# Fitting an antibody to TrpR YerC/YecD

The surface this antibody covers on the bacterial protein TrpR YerC/YecD is made of helices and their adjoining loops. It mixes greasy leucines with positive arginines and negative aspartates and glutamates.

The target sequence is: MFEPKIRNEQTDLLMEAMQKLQSAEDAYRFFEDICTIAEVKSMAQRIEVARLLRAGVTYQEIAKETGASSATISRVNRALLYGADGYRRVLDALESTEE

The binder is an antibody Fv that starts as: VH: QVQLVQSGAEVKKPGASVKVSCKGSGYDFSRGVIHWVRQAPGQRLEWIGEIEPSDGKTKYNQKFKGRVTLTVDISASTAYMELSSLRSEDTAVYYCARGKPQDPRILEIWGQGTLVTVSS VL: DVVMTQSPLSLPVTPGEPASISCRSSQSLLSRTGIIRLNWYLQKPGQSPQLLIYGASNRASGVPDRFSGSGSGTDFTLKISRVEAEDVGVYYCMQSLKSPYTFGQGTKVEIK

In silico complex, binder last:
């Protein structure tokens, strides 16, 4: 069983809201309302870093392509290796969508 | 020390079932997809299916769907493969393998194999 | 199913000489997330398979640098720069892009 470390009443509401997003348009509308542009860009950078790490791209090349700091790349790598499987599960789902 | 240790060899008659166990140690068993692969004598490796230990979600090679059941017992750090309605062509060595935690489609750690012999 | 075809199926080699194994897939193995879903395994006599290469070209942990992989799309190559006695066994390519995941026929490498 997965036990979230970040769980509380407010984060439960957020996760329930996320489950109501049924399209890319719904997701864009919600994220544009709750996030700054910088927050969205940071999250987009992190998932791109995760994708490139799985593809075997070096830290140096990832920093060059994404603009991410070495600290950010290292943090994302630790999440891939030792985290909650969030990056892995999402990236696997994206890979399987074409079938 | 990441290891997968499988149960011992089995001899079965046609029509019976077999259940092979695969015990993981040296890592968090809830992380890492467990794959099952078999190899009949003189044949290539053949993927049977996979199971996600954290939620029990499975994918099966359609060739075996209906005859194979994959399960896990997280508390025992053990995965199981049960194959029913055995035929002589099911005689093979059955392997479990763990996918990399970051990318489960890469079968990194393999068990020692379990010979299942089906003969009348 | 994605068909994986290896060449040659038997490869006798002289110790110290290079070896090259070809693997061809019936369709591109490039995933939507940019990963080439081609892995190489070695099965030594009497042993279970062991991972050598993943993502077409990435060496697995503990694999000597005399092993290298290359290729993209549908054509892939495993090279051993100098074959040692411990390298004998059957080499398999595997695709993990589409279910069911499938293996090549195997290439038996042996000392002549």
């Amino acid at each position: 069983m997965f036990e979230p470390k970040i769980r509380n009443e407010q984060t439960d509401l957020l996760m329930e809201a996320m489950q109501k997003l049924q399209s890319a348009e719904d997701a864009y509308r919600f994220f544009e309302d709750i996030c700054t542009i910088a927050e969205v860009k940071s999250m987009a950078q992190r998932i791109e870093v995760a994708r490139l790490l799985r593809a075997g791209v070096t830290y140096q090349e990832i920093a060059k392509e994404t603009g991410a700091s070495s600290a950010t790349i290292s943090r994302v790598n630790r999440a891939l290796l030792y985290g909650a499987d969030g990056y892995r599960r999402v990236l696997d789902a994206l890979e399987s969508t074409e079938e | 020390q990441v290891q997968l240790v499988q149960s011992g060899a089995e001899v079965k008659k046609p029509g019976a079932s077999v259940k092979v166990s695969c015990k993981g140690s040296g890592y968090d068993f809830s992380r890492g997809v467990i794959h099952w692969v078999r190899q009949a004598p003189g044949q290539r490796l053949e993927w049977i299916g996979e199971i996600e230990p954290s939620d029990g979600k499975t994918k099966y090679n359609q060739k075996f769907k209906g005859r194979v059941t994959l399960t896990v017992d997280i508390s025992a750090s053990t995965a199981y493969m049960e194959l029913s309605s055995l035929r002589s062509e099911d005689t093979a060595v059955y392997y479990c393998a763990r996918g990399k935690p970051q990318d489960p489609r890469i079968l990194e750690i393999w068990g020692q194999g379990t010979l299942v012999t089906v003969s009348s | 199913d994605v068909v994986m075809t290896q060449s040659p199926l038997s490869l006798p080699v002289t110790p110290g000489e290079p070896a090259s194994i070809s693997c061809r897939s019936s369709q591109s193995l490039l995933s939507r997330t940019g990963i080439i879903r081609l892995n190489w395994y070695l099965q030594k006599p009497g042993q279970s398979p062991q991972l050598l290469i993943y993502g077409a070209s990435n060496r697995a942990s503990g694999v000597p640098d005399r092993f290298s992989g290359s290729g993209s799309g549908t054509d892939f190559t495993l090279k051993i720069s100098r074959v040692e006695a411990e390298d004998v066994g059957v080499y398999y390519c595997m695709q993990s892009l589409k279910s069911p995941y499938t293996f090549g026929q195997g290439t038996k490498v042996e000392i002549k």

All structures and outcomes here come from computation, and none has been measured. Numbering is sequential along each chain, without an antibody numbering scheme. Binder residues carry the prefix VH or VL, and residues without a prefix belong to the target.

## VH S54->K

Does VH S54->K reduce how well the starting design holds onto the target?

Yes, the predicted hold is reduced. In CDR-H2, the serine only grazes M1 and R89, whereas the lysine forms a salt bridge with D85. CDR-H3 gains contacts with L81 and R54, but VH P104 loses its packing on D92. Placing a positive charge near R89 may cost more than the new bridge returns.

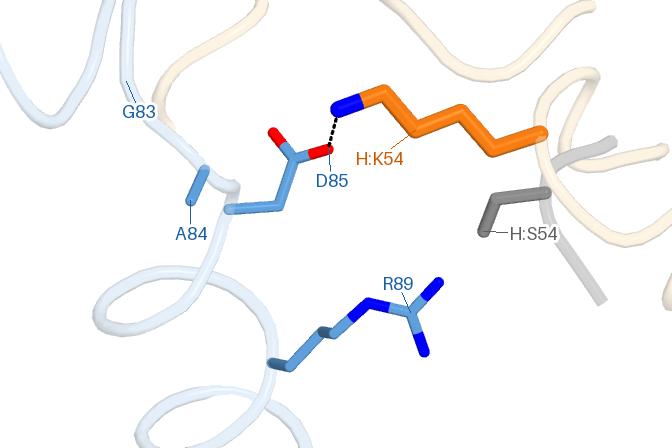
VH S54->K, with the old side chain in gray, the new one in orange, and target residues including D85 and R89 in blue. The close-ups each come from a single predicted structure, whose polar contacts are dashed; the description keeps to bonds found in a majority of the models.

## VH Q102->K

Would the VH Q102->K candidate bind more weakly than the starting design, or more strongly?

Probably neither, as the two are predicted to be roughly equal. Both side chains at this CDR-H3 position lie against L80 and L81, which suits their hydrocarbon stems. Lysine adds a hydrogen bond to N77 without evident benefit, and the mutation is set aside.

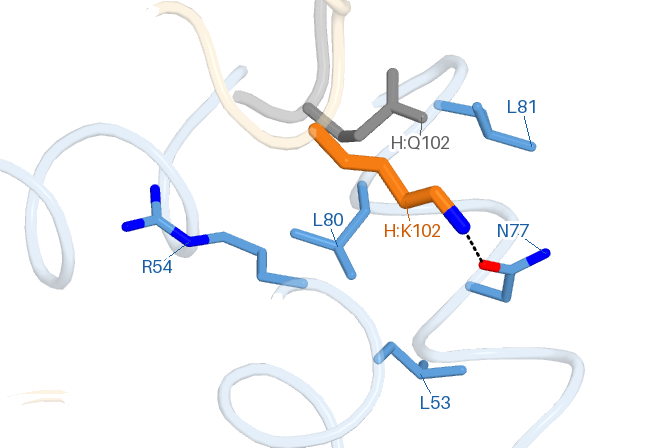
VH Q102->K beside target residues N77, L80 and L81.

## VL L97->H

With VL L97->H, does the binder become less sticky toward the target?

No, it is modelled as about equally sticky. This CDR-L3 leucine brushes E95 and E99, and histidine brushes only E99. Such a marginal position seems to offer little to gain or lose, and the leucine stays.

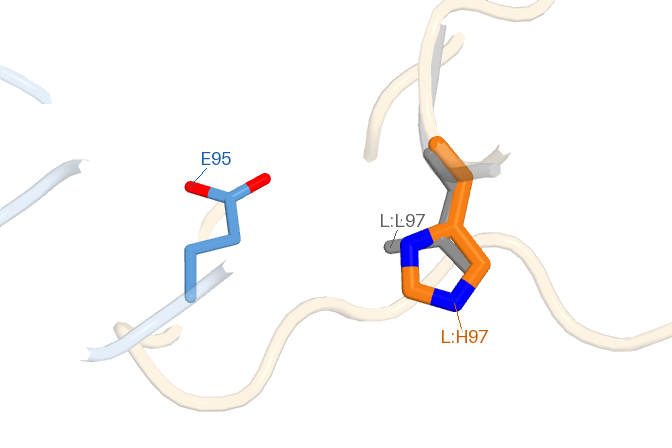
VL L97->H near target residue E95.

## VH E52->L

Does VH E52->L loosen the binder's hold?

Yes, the computed hold is looser. The CDR-H2 glutamate forms a salt bridge with R88, a residue that leucine hardly reaches. VH P104 also loses its packing on D92, while VL N58 gains a hydrogen bond to the A55 backbone. Like-charge pairings with D85 and D92 disappear, but the lost bridge probably matters more, and the glutamate is retained.

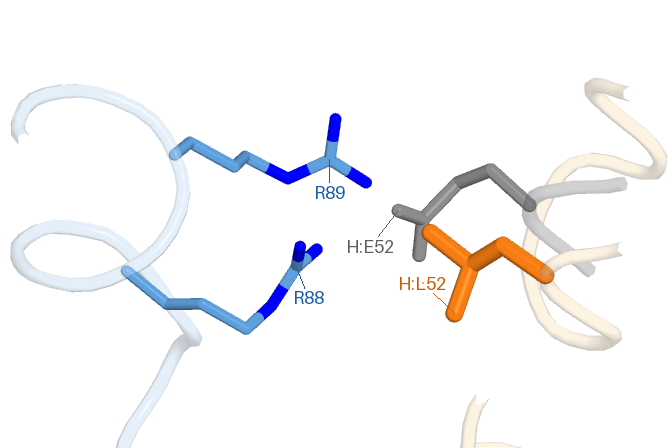
VH E52->L with target residues R88 and R89.

## VL I35->T

Would VL I35->T make binding weaker or stronger?

The prediction is roughly equal binding. In CDR-L1, isoleucine rests against R54 and A55, and the smaller, more polar threonine only skims them. New packing of VH D103 on R54 and VL T33 on L94 may make up the difference. The mutation is not kept.

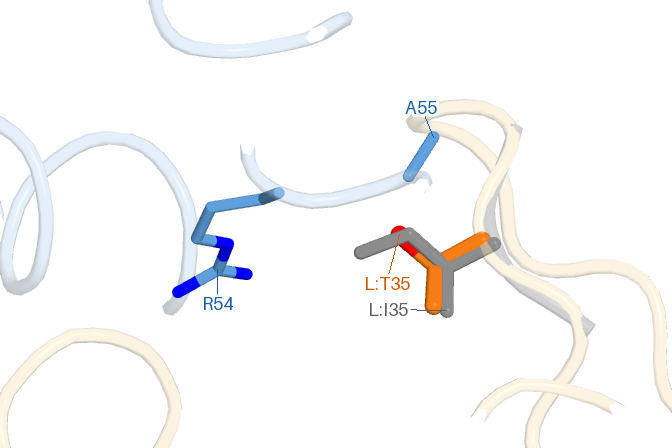
VL I35->T next to target residues R54 and A55.

## VL N58->D

Is the binder less sticky with VL N58->D?

No, its predicted stickiness is about the same. Either residue at this CDR-L2 position makes only glancing contact with A55 and G56, which offer no charged partner. Elsewhere, D92 gains a salt bridge with VH R105 and loses its contacts with VH D103 and VH P104. The starting design remains the best design so far.

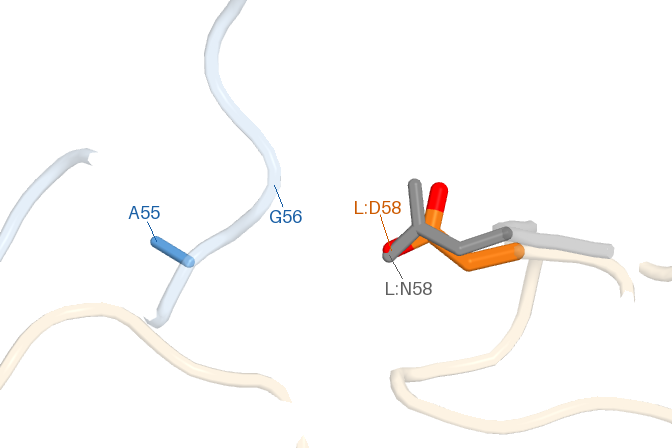
VL N58->D near target residues A55 and G56.

## VL T33->E

Does VL T33->E weaken the hold on the target?

Yes, the modelled hold weakens. This CDR-L1 threonine packs against R51 and E95, hydrogen bonding to E95 and, through its own backbone, to R51. Glutamate keeps the R51 contacts but gives up the bond and packing with E95, and it brings a negative charge close to E95 and E98. Trading a hydrogen bond for repulsion is the likely cost, so the threonine stays.

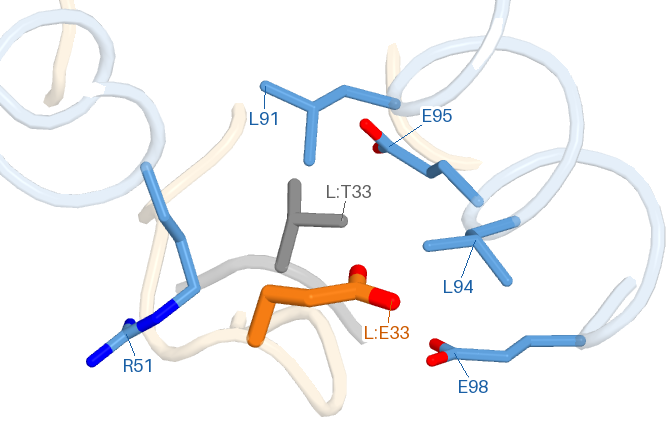
VL T33->E among target residues R51, L94, E95 and E98.

## VH P101->M

Would the VH P101->M candidate bind more weakly than the best design so far, or more strongly?

More strongly, the prediction says, and the mutation is carried forward. Proline and methionine at this CDR-H3 position both make only faint contact with L80, L81, D85 and R88, so the contacts do not explain the gain. One possibility is that removing proline's rigid ring lets the loop settle more comfortably.

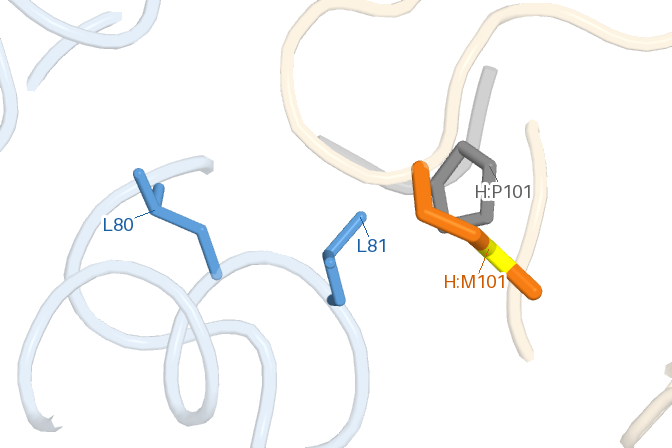
VH P101->M beside target residues L80 and L81.

## VL L97->H with VH M101 in place

On this new background, does VL L97->H make the binder less sticky?

No, it is again computed to be about as sticky. The histidine lies at the fringe of E98 and E99, much as leucine does with E95 and E99. VH R105 loses its hydrogen bond to S96 at no apparent cost. The mutation is left out.

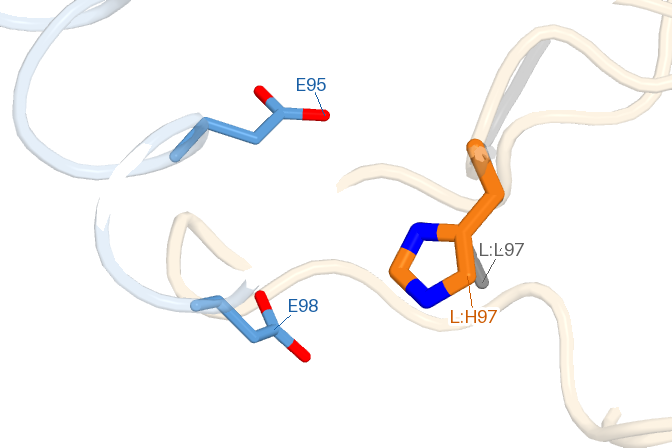
VL L97->H with target residues E95 and E98.

## VL R37->K

Does VL R37->K reduce the binder's grip?

No, the predicted grip becomes firmer, and this candidate is now the best design so far. Both residues at this CDR-L1 position form a salt bridge with E95 while sitting near the positive R54.

The contact changes lie in CDR-H3. VH M101 now packs against L81, VH D103 comes near the like-charged E95, and VH R105 lets go of E95 and S96. The slimmer lysine may allow a better fit between the loops, though the contacts do not single out a cause.

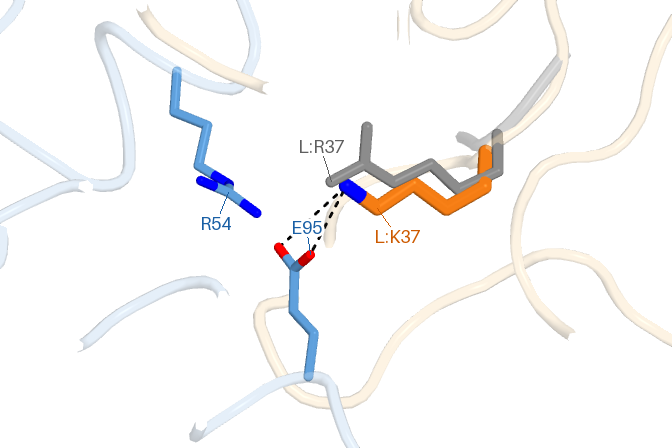
VL R37->K with target residues R54 and E95.

## VH E52->D / VL T33->R / VL I35->F / VL Y54->D

Would VH E52->D / VL T33->R / VL I35->F / VL Y54->D give weaker binding or stronger?

Far weaker binding is expected, and the candidate is dropped. No reliable bound arrangement emerges, so only the old contacts offer clues.

VH E52 bridges to both R88 and R89 in the best design so far, and aspartate may be too short to do so. Arginine at VL 33 would sit by the positive R51, and phenylalanine at VL 35 could crowd R54 and A55. The framework residue VL Y54, which rests on G56, loses its ring. The blame cannot be assigned to any one mutation.

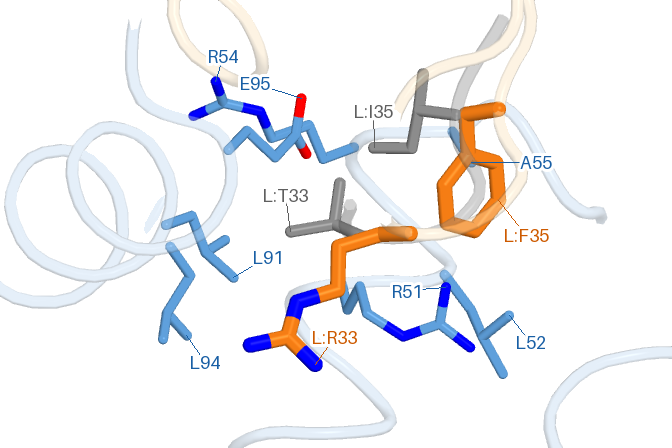
VL T33->R / VL I35->F with target residues R51, R54, A55 and E95.

## VL K98->Q

With VL K98->Q, does the binder lose stickiness?

No, it is predicted to be about as sticky as before. By this stage the CDR-L3 lysine has no lasting contact with the target, and glutamine just brushes T97. The charge appears dispensable, but the best design so far is unchanged.

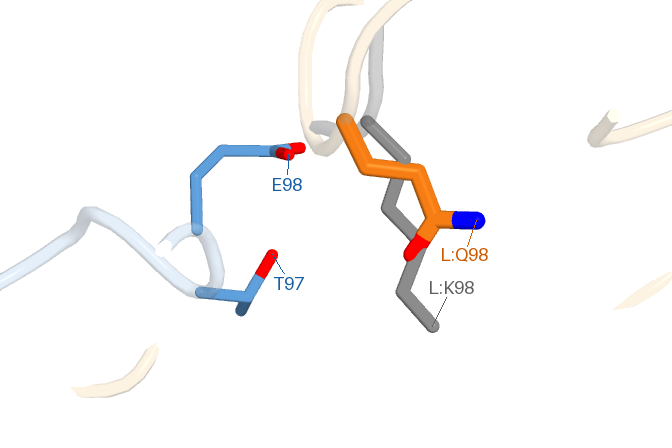
VL K98->Q near target residues T97 and E98.

## VH R31->S / VH P104->E / VL R32->H / VL T33->E

Does VH R31->S / VH P104->E / VL R32->H / VL T33->E reduce the hold?

Yes, the predicted hold is greatly reduced, with no dependable placement on the target, and none of these mutations is kept. In CDR-H1, VH R31 hydrogen bonds to the backbones of L80, L81 and G83, packs against Y82 and D85, and forms a salt bridge with D85. Serine is probably too short to replace it.

Glutamate at VH 104 would face the acidic D92, where proline packs, and VL T33->E is already unfavorable alone. VL R32 only skims L94 and S96. Several of these changes could contribute to the loss.

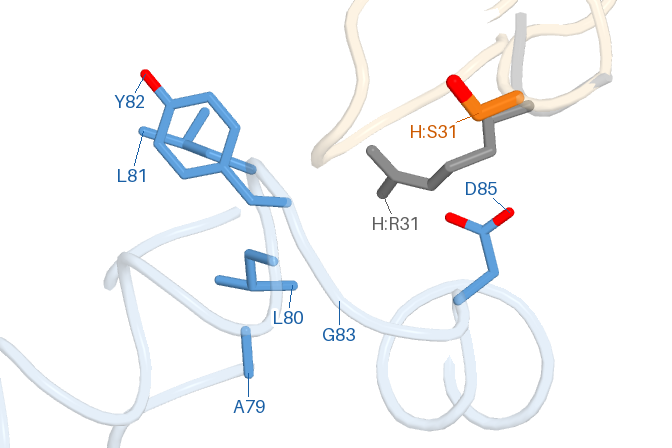
VH R31->S laid onto the earlier design's pose, with target residues L80, L81, Y82, G83 and D85.

## VH E52->Q / VH M101->H / VH D103->Y / VL T33->Y

Would VH E52->Q / VH M101->H / VH D103->Y / VL T33->Y weaken binding or strengthen it?

It is computed to weaken binding sharply, leaving no trustworthy model of the complex, and the candidate is discarded. It removes the charges that pair VH E52 with R88 and R89, and VH D103 with R54. It also puts a polar ring where VH M101 meets L81, and a bulky one where VL T33 fits against R51, L94 and E95. Lost salt bridges and crowding are both plausible causes, but they cannot be separated here.

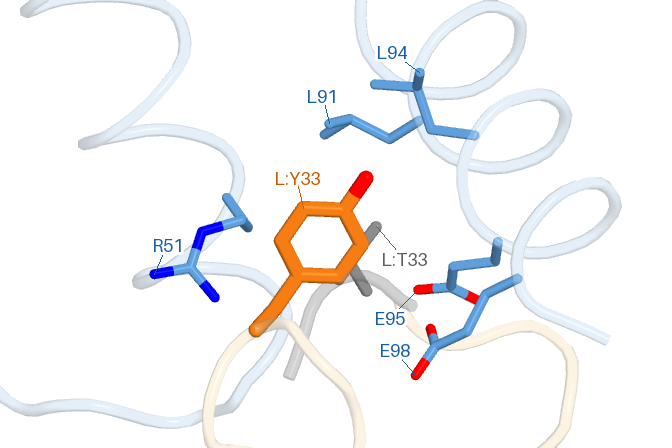
VL T33->Y among target residues R51, L91, L94 and E95.

## VH R31->E

Does VH R31->E alone leave the binder less sticky?

Yes, far less sticky in the prediction, and the binder can no longer be placed with confidence. Arginine donates hydrogen bonds to the backbone oxygens of L80, L81 and G83 and pairs with D85. A negatively charged side chain can do neither and would probably be repelled by D85. The arginine stays.

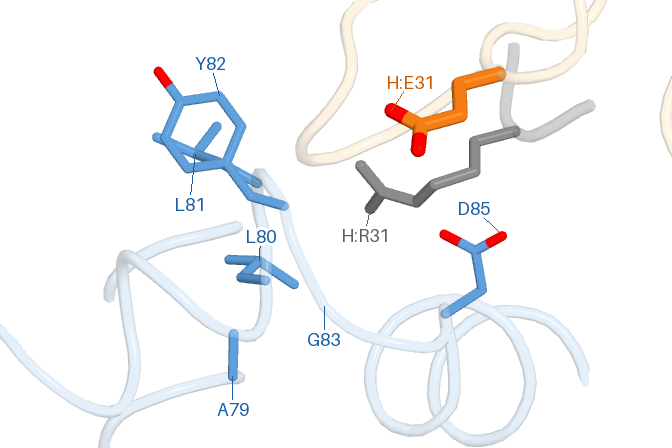
VH R31->E with target residues L80, L81, G83 and D85.

## VH R31->G

Does VH R31->G lessen the hold on the target?

Yes, the modelled hold is reduced, and the mutation is not adopted. Glycine has no side chain, so the arginine's network shrinks to a faint touch on D85. Elsewhere, VH R105 forms a salt bridge with D92 while nearing the like-charged R88, and VL S31 packs against E95. The loss is milder than with glutamate, which suggests that charge reversal adds a penalty beyond the missing contacts.

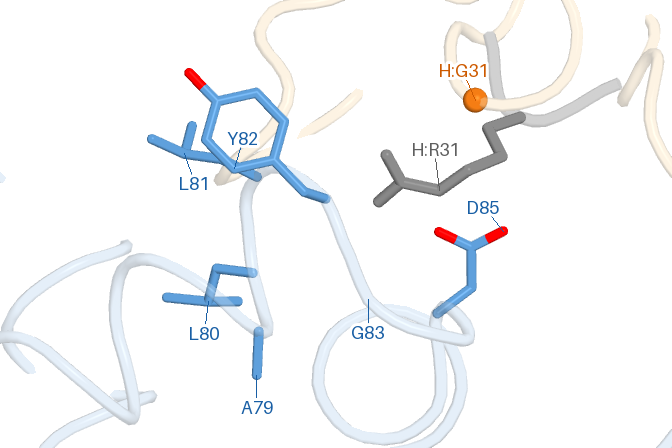
VH R31->G beside target residues L81, Y82, G83 and D85.

## VH K100->R / VH Q102->K / VH R105->V / VL K98->Q

Would VH K100->R / VH Q102->K / VH R105->V / VL K98->Q bind more weakly than the best design so far, or more strongly?

Stronger binding is predicted, and all four mutations are kept. VH K102 preserves glutamine's backbone hydrogen bond to R54 and its packing on L80 and L81, and it adds packing on R54 and a hydrogen bond to N77. CDR-H3 positions VH 100 and VH 105 have no persistent target contact before or after, and VL Q98 merely grazes T97.

VH Q102->K alone makes little difference to the starting design, and VL K98->Q alone makes little difference to this candidate's parent. The gain can therefore be credited only to the set, perhaps through an effect on the shape of CDR-H3.

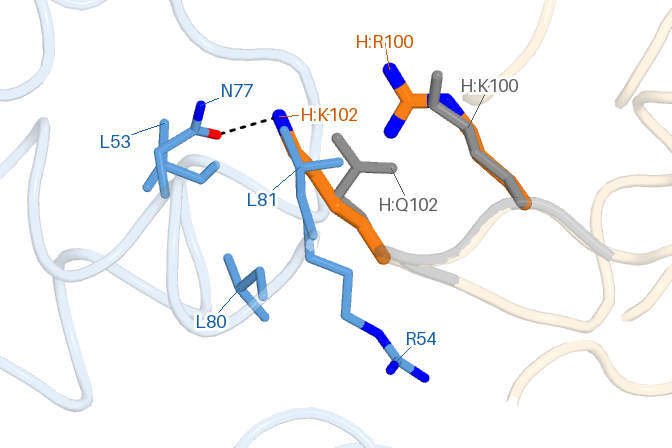
VH K100->R / VH Q102->K with target residues R54, N77, L80 and L81.

## The resulting design and what the target wants

The best design overall carries VH K100->R / VH P101->M / VH Q102->K / VH R105->V / VL R37->K / VL K98->Q. It is predicted to bind far better than the starting design, and its interface is modelled with confidence.

Its sequence is: VH: QVQLVQSGAEVKKPGASVKVSCKGSGYDFSRGVIHWVRQAPGQRLEWIGEIEPSDGKTKYNQKFKGRVTLTVDISASTAYMELSSLRSEDTAVYYCARGRMKDPVILEIWGQGTLVTVSS VL: DVVMTQSPLSLPVTPGEPASISCRSSQSLLSRTGIIKLNWYLQKPGQSPQLLIYGASNRASGVPDRFSGSGSGTDFTLKISRVEAEDVGVYYCMQSLQSPYTFGQGTKVEIK

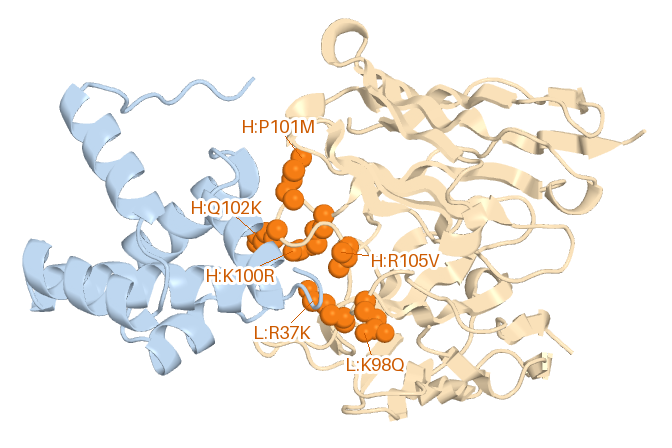
The whole final complex, with the target in pale blue, the binder in pale orange, and side chains that differ from the start as orange spheres.

The predictions favor charges matched to each patch of this target. Arginine at VH 31 serves D85 and the backbone at the helix end around L80 to G83. Glutamate at VH 52 meets R88 and R89, while aspartates at VH 55 and VH 103 pair with R89 and R54, respectively, although neither aspartate is tested alone. Near E95, the favored residues are a small hydrogen-bonding threonine at VL 33 and lysine over arginine at VL 37.

Around L80 and L81, the predictions prefer methionine to proline at VH 101 and accept glutamine or lysine at VH 102. VH P104 and VL I35 supply further packing, while the peripheral VL 58, VL 97 and VL 98 tolerate the substitutions tried.

They argue against removing or reversing the charge at VH 31, and against leucine at VH 52, glutamate at VL 33 or lysine at VH 54. They also disfavor replacing several of the main contact residues at once.